# Reading the interface of a minibinder for NAD(P)H-hydrate epimerase

The target is NAD(P)H-hydrate epimerase from Rhodobacterales, possibly one domain of the full protein.

Target sequence: MSGAVPADCLTSAQMRAVERAAMASGAVTGRTLMERAGRGVVEALRARRSDLVVPGQRAVVLCGPGNNGGDGYVIARLLREAGLDVGVFGMGAIPDLPPDARANAEVWRELGEIASLEVVALPADGAPVLVIDSLFGIGQRGPLDDVLAPVHRAVGRCRGAVFMVAVDVPTGYDADAGTMLAAQPLSADLIVTFHRAKPAHRMPPLADTALVVAGIGL

Starting binder, 64 residues: MDDKYENFDNLGGALLKLLEDMKDPEDKAKLYALLNEFDEKELSGEEMVRRYREYLEEYKRSKQ

The two are predicted to dock like this:
């Protein structure tokens, strides 16, 4: 499937090329793109579920070890600024994160803790919880079963409603092929992706999930 | 020909605008191939602009 895409989609390689072109020409920095991506997710969530973006609402943000995790740290800060009660669970040591993700993780650390993904927990009191899946985006590779196991356990123990937002691509799906990278990928109630849809978004089961393509100002 | 596709100071934006507006499948396929080349060869900003200018010249010539 080299070079072939469904209509109006970009593959992972093509998406990387567009972003590199934007940054290389000086039109935008990676840090600015990450800020805009996080804001785009919060705006999309607000438009669809304003009732979940209110002071006191509980949110759990799952941050991967790359730039998709960086988007998560931006989202965590923005939700905290909106008054939500935000818990952040991350992968990878902060010094080992890519530069833009590291910067945003450090900003979040001024506001709250980053717990290990291995100990992720959702509120046990039956209240609704917002979960932000920012683990992996277009670069995700399998197998991801061990990464997802603690998340599935936490969700399975949750007594309240869970609203799951996937940043870019739900963790557990190959962005280009749409194939599963785990026996049980994460589900999503809303997917927010950037610039253009990816081929996986047009394939079952993701084709049936609400999708927002956020314009990030290119 | 159209200034929005020739904004080399915002190459990423120019590429997205051209992809959005382009209707001919063969022209689109060549543009997708250019994007794959940018990624595969890890071209510098100057190299990407040069290759995009070459693409645009070929594209304009094909529409005469």

The site follows a target helix from A13 to A24, plus nearby loop residues including S25, H195, R196 and L218. All structures and outcomes here are computed, with no laboratory measurement behind them.

Each variant is compared with the reference, the best design so far. Residues belong to the binder unless marked as the target's.

## 1. L35F

L35, in helix 2, rests against target Q14, A17 and V18. What does an aromatic ring do here?

Prediction: Essentially no change, so the reference stays. F35 keeps target Q14 and V18 but loses target A17; the extra bulk seems merely tolerated.

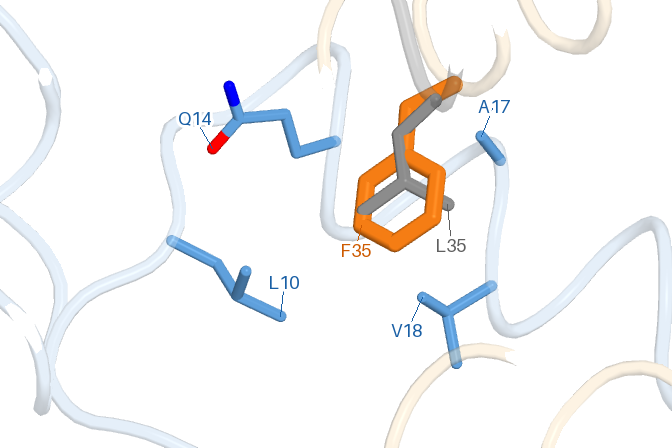
L35F beside target Q14, A17 and V18, with the old side chain gray, the new one orange and target residues blue. The close-ups each come from a single predicted structure, whose polar contacts are dashed; the discussion ignores those that don't recur across predictions.

## 2. Y32L

Y32, also in helix 2, lies against target Q14. How does leucine compare?

Prediction: A large predicted gain makes this the reference. L32 still meets target Q14, so the contacts alone offer no explanation. A smaller side chain may fit more comfortably.

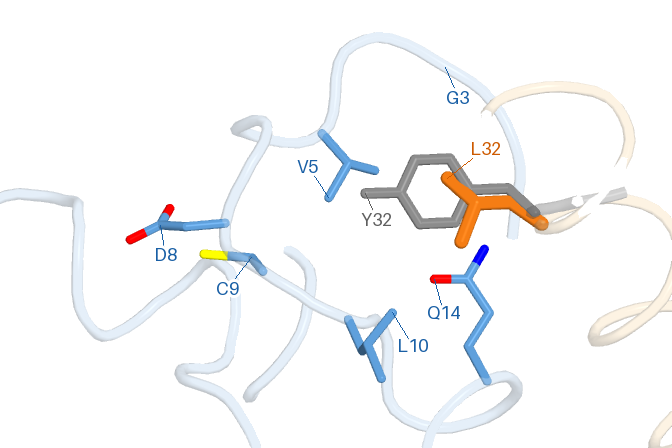
Y32L with target L10 and Q14.

## 3. D9N

In the reference, loop residue D9 grazes target S25 and A27. Does removing its charge matter?

Prediction: Binding is about as likely, by the model, and D9 stays. N9 makes the same faint contacts, suggesting that the charge contributes little.

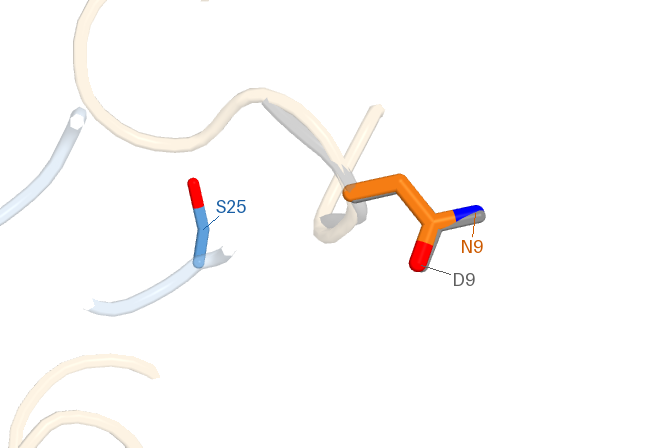
D9N beside target S25.

## 4. G13P + E20H + L43F

In helix 1, G13 brushes target L218 and E20 skims target R196. Loop residue L43 has a backbone hydrogen bond to target R20. What if all three change?

Prediction: A large predicted loss. P13 presses against target L218, H20 and F43 keep the earlier contacts, and D39 gains a salt bridge to target R20. Proline may strain the helix, but this variant cannot separate the mutations.

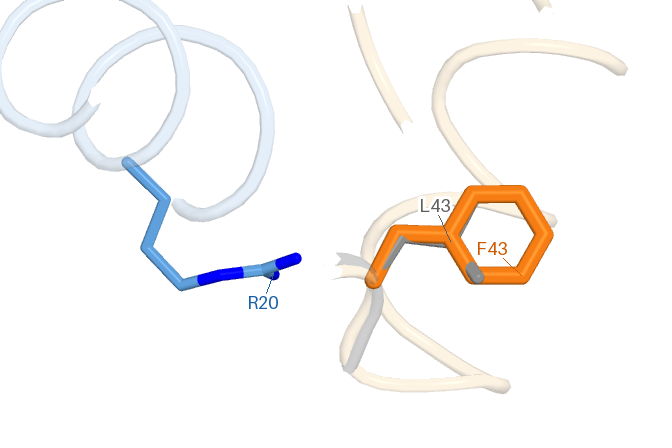
L43F beside target R20.

## 5. F38Y

F38, in helix 2, contacts target A17 and has a backbone hydrogen bond to target R20. What follows from adding a hydroxyl?

Prediction: The variant is far less likely to bind, by the model. Y38 touches both residues and hydrogen-bonds to target R20, while L43 loses its bond there. Despite added packing elsewhere, the hydroxyl may unsettle the arrangement around this arginine.

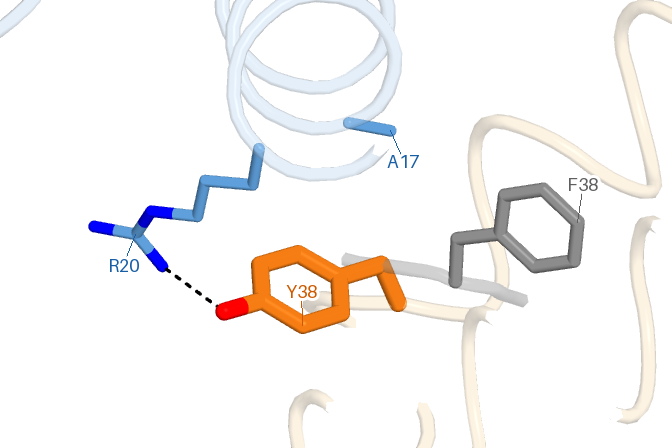
F38Y with target A17 and R20.

## 6. L16M

L16, in helix 1, nestles against target V18 and L218. How does flexible methionine fare?

Prediction: A predicted loss. M16 trades target L218 for target H195, and E20 gains a salt bridge to target R196. Branched leucine probably suits this nonpolar patch better.

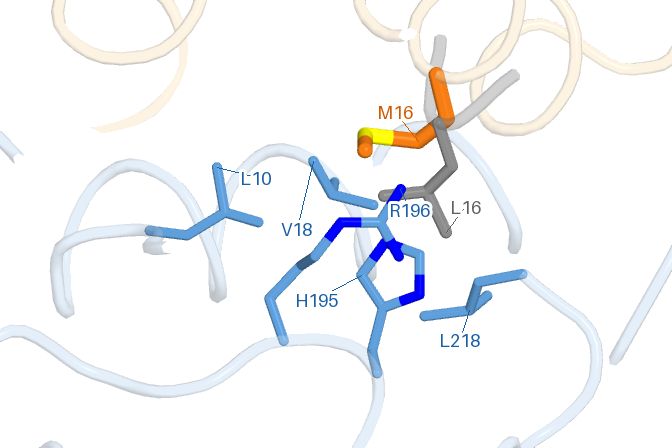
L16M among target V18, H195, R196 and L218.

## 7. M48I

M48, in helix 3, covers target A21. What happens with a branched side chain?

Prediction: Binding becomes less likely, by the model. I48 touches target R20 as well as A21, but L43 loses its backbone bond to that arginine, perhaps through crowding.

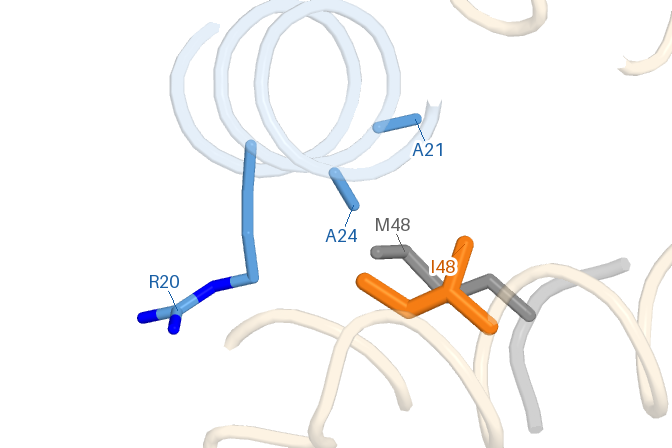
M48I near target R20, A21 and A24.

## 8. E20D

E20 makes only glancing contact with target R196. What does a shorter acid do?

Prediction: The result is a predicted loss, so E20 stays. D20 forms a salt bridge with target R196 and some packing appears elsewhere. However, F38 loses its backbone bond to target R20, and D39 its packing against target A13 and R16, which may outweigh the additions.

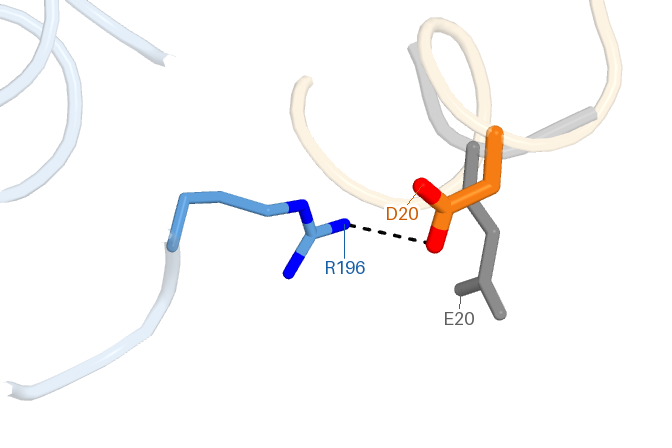
E20D beside target R196.

## 9. N36Y + F38W + M48N

N36, in helix 2, hydrogen-bonds to target Q14; F38 meets target A17 and R20; M48 covers target A21. What comes of two larger aromatics and a polar replacement?

Prediction: A large predicted loss. The binder's placement is too uncertain to read contacts, and no single mutation can be blamed.

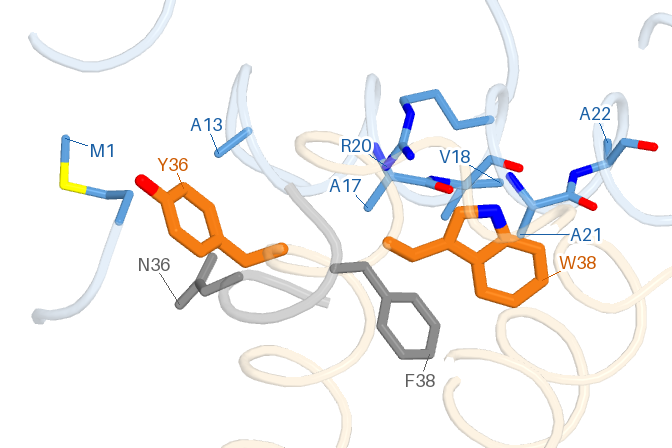
N36Y + F38W near target A13, A17 and R20, with the variant laid onto the reference pose.

## 10. L16E

L16 sits against target V18 and L218. How does an acid fare here?

Prediction: By the model, binding is far less likely. E16 hydrogen-bonds to target H195 and pairs with target R196, but gives up both nonpolar contacts. As with methionine, leaving target L218 appears costly.

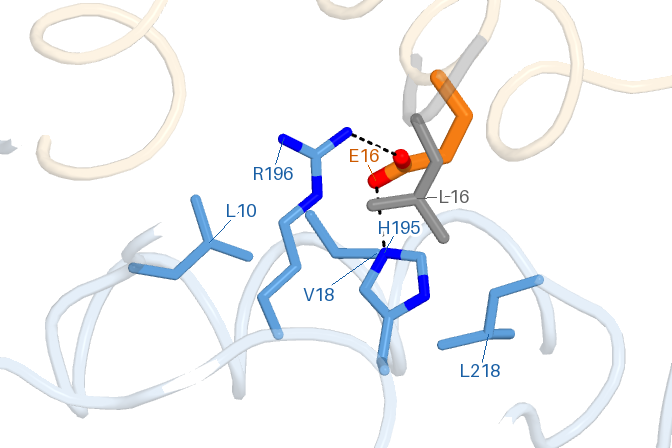
L16E among target V18, H195, R196 and L218.

## 11. L43M + R53K + Y55F

L43 has its backbone bond to target R20, while R53 and Y55 in helix 3 make no consistent target contact. What do three conservative mutations do?

Prediction: A predicted gain, and all three enter the reference. M43 only grazes target R20, K53 and F55 stay off the interface, and D39 gains a salt bridge to target R20. That bridge also appears in variants 1 and 4 without a gain, so the cause remains unclear.

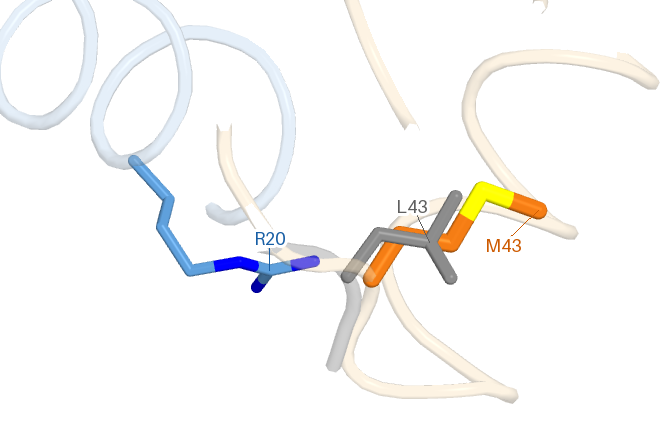
L43M beside target R20.

## 12. N36S

N36 hydrogen-bonds to target Q14. How does a smaller polar residue compare?

Prediction: It brings a large predicted loss. S36 still bonds to target Q14, and L32 adds a backbone bond there, so the contacts do not explain the drop. Asparagine's reach and geometry may matter.

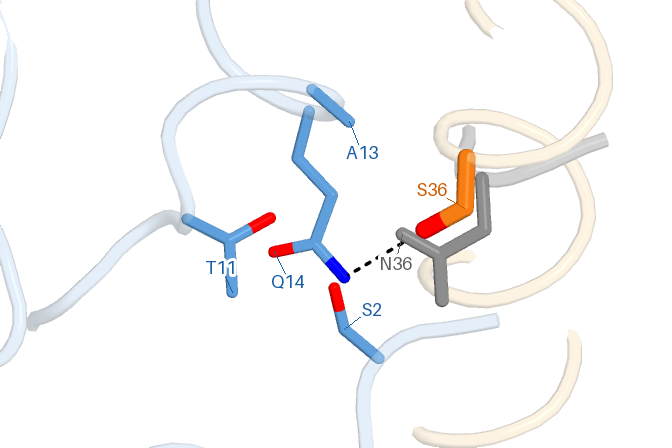
N36S with target T11, A13 and Q14.

## 13. G13P

G13 lightly touches target L218. What does proline do on its own?

Prediction: This variant is far less likely to bind, by the model. P13 packs against target L218, but proline lacks the backbone NH used in helical hydrogen bonds and may distort helix 1. This mutation could also account for variant 4.

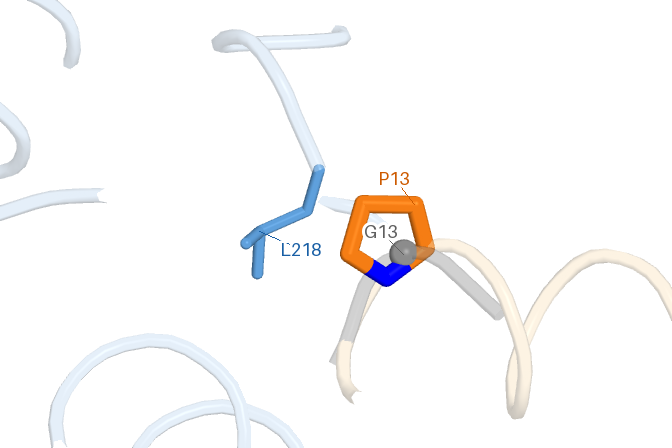
G13P beside target L218.

## 14. E20D

E20 still skims target R196. How does aspartate fare now that the reference carries L43M + R53K + Y55F?

Prediction: A predicted gain, and D20 joins the reference. It again forms a salt bridge with target R196. D39 loses its bridge to target R20, but the contacts lost in variant 8 survive, which may let the new pairing pay off.

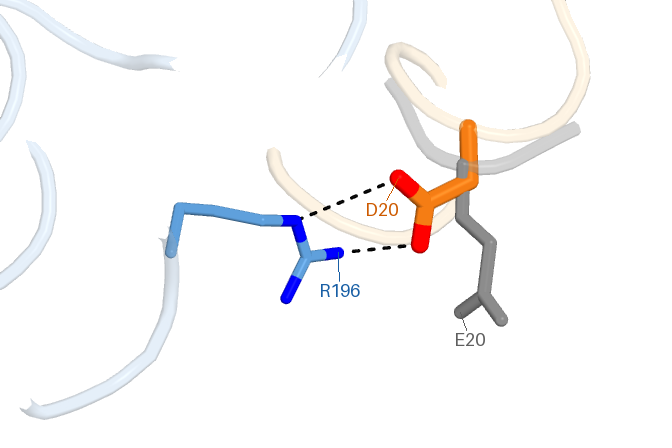
E20D with target R196.

## 15. G12L

G12, in helix 1, lies just within reach of target V18, A21 and A22. What happens when it acquires a nonpolar side chain?

Prediction: A large predicted loss, with no reliable placement of the binder. Glycine probably allows a close approach that leucine blocks.

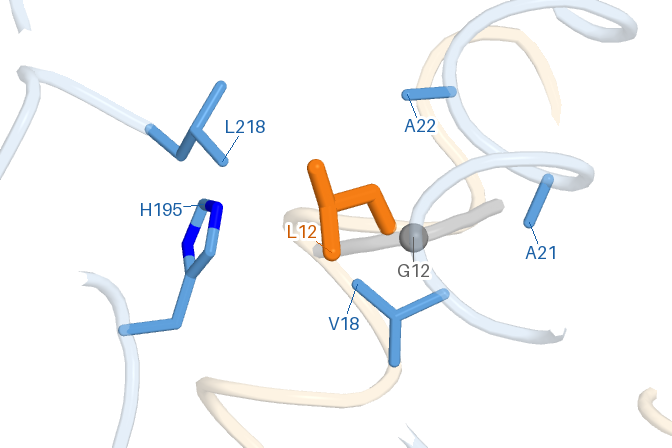
G12L near target V18, A21 and A22.

## 16. N36I

N36 offers target Q14 a hydrogen bond. What if it becomes nonpolar?

Prediction: Binding is far less likely, by the model. I36 touches target Q14 without bonding to it. Since serine keeps a bond and also fares badly, asparagine's shape and polarity probably matter together.

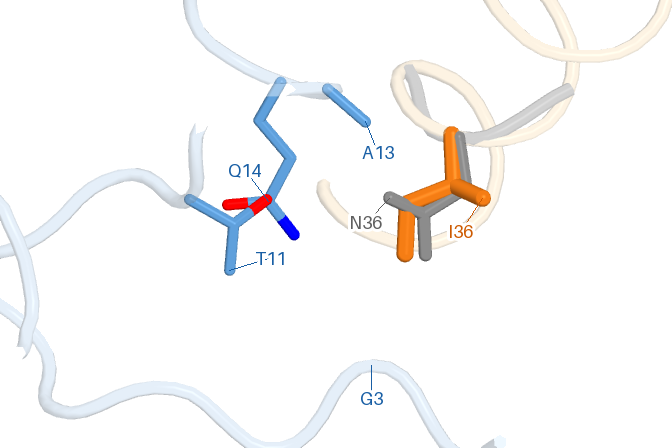
N36I with target T11, A13 and Q14.

## 17. L32M + L35F + F38R

Along helix 2, L32 meets target Q14, L35 spans target Q14, A17 and V18, and F38 contacts target A17 and R20. What if this face is reshaped?

Prediction: A large predicted loss, and the pose is too uncertain to interpret. R38 might be repelled by target R20, but its effect is not isolated. L35F alone is neutral in the starting design.

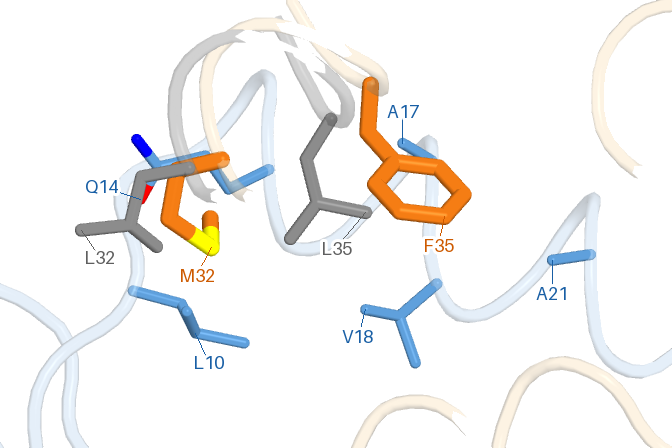
L32M + L35F near target Q14, A17 and V18, with the variant laid onto the reference pose.

## What the predictions favor

The best design is variant 14, carrying E20D + Y32L + L43M + R53K + Y55F. By the model, it is far more likely to bind than the start, and its interface is confidently predicted.

Final sequence: MDDKYENFDNLGGALLKLLDDMKDPEDKAKLLALLNEFDEKEMSGEEMVRRYKEFLEEYKRSKQ

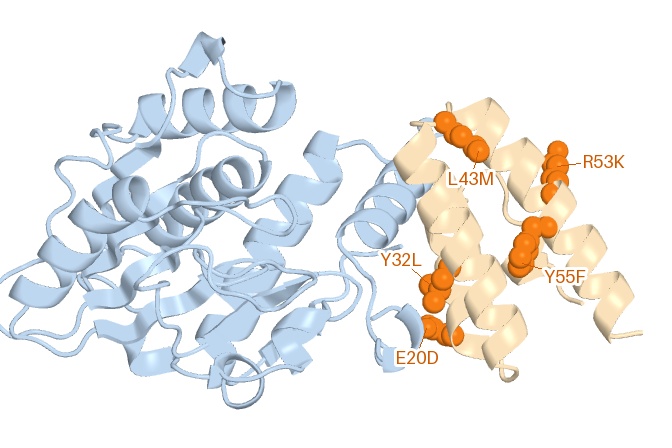
The final complex, with the target pale blue, the binder pale orange and side chains that differ from the start as orange spheres.

The predictions favor a closely fitted nonpolar face: L16 against target V18 and L218, L35 and F38 over target A17, and L11 and M48 on target A21. Beside target Q14, they prefer leucine to tyrosine at binder position 32, and asparagine to serine or isoleucine at 36.

Acids meet the flanking arginines, D39 pairing with target R16 and D20 with target R196. The D20 pairing brings a predicted gain only in the design that also preserves F38's backbone bond and D39's packing.

The changes to avoid are bulk at G12, proline at G13, methionine or an acid at L16, a hydroxyl on F38 and isoleucine at M48. Across this site, the predictions favor preserving the close fit over simply adding contacts.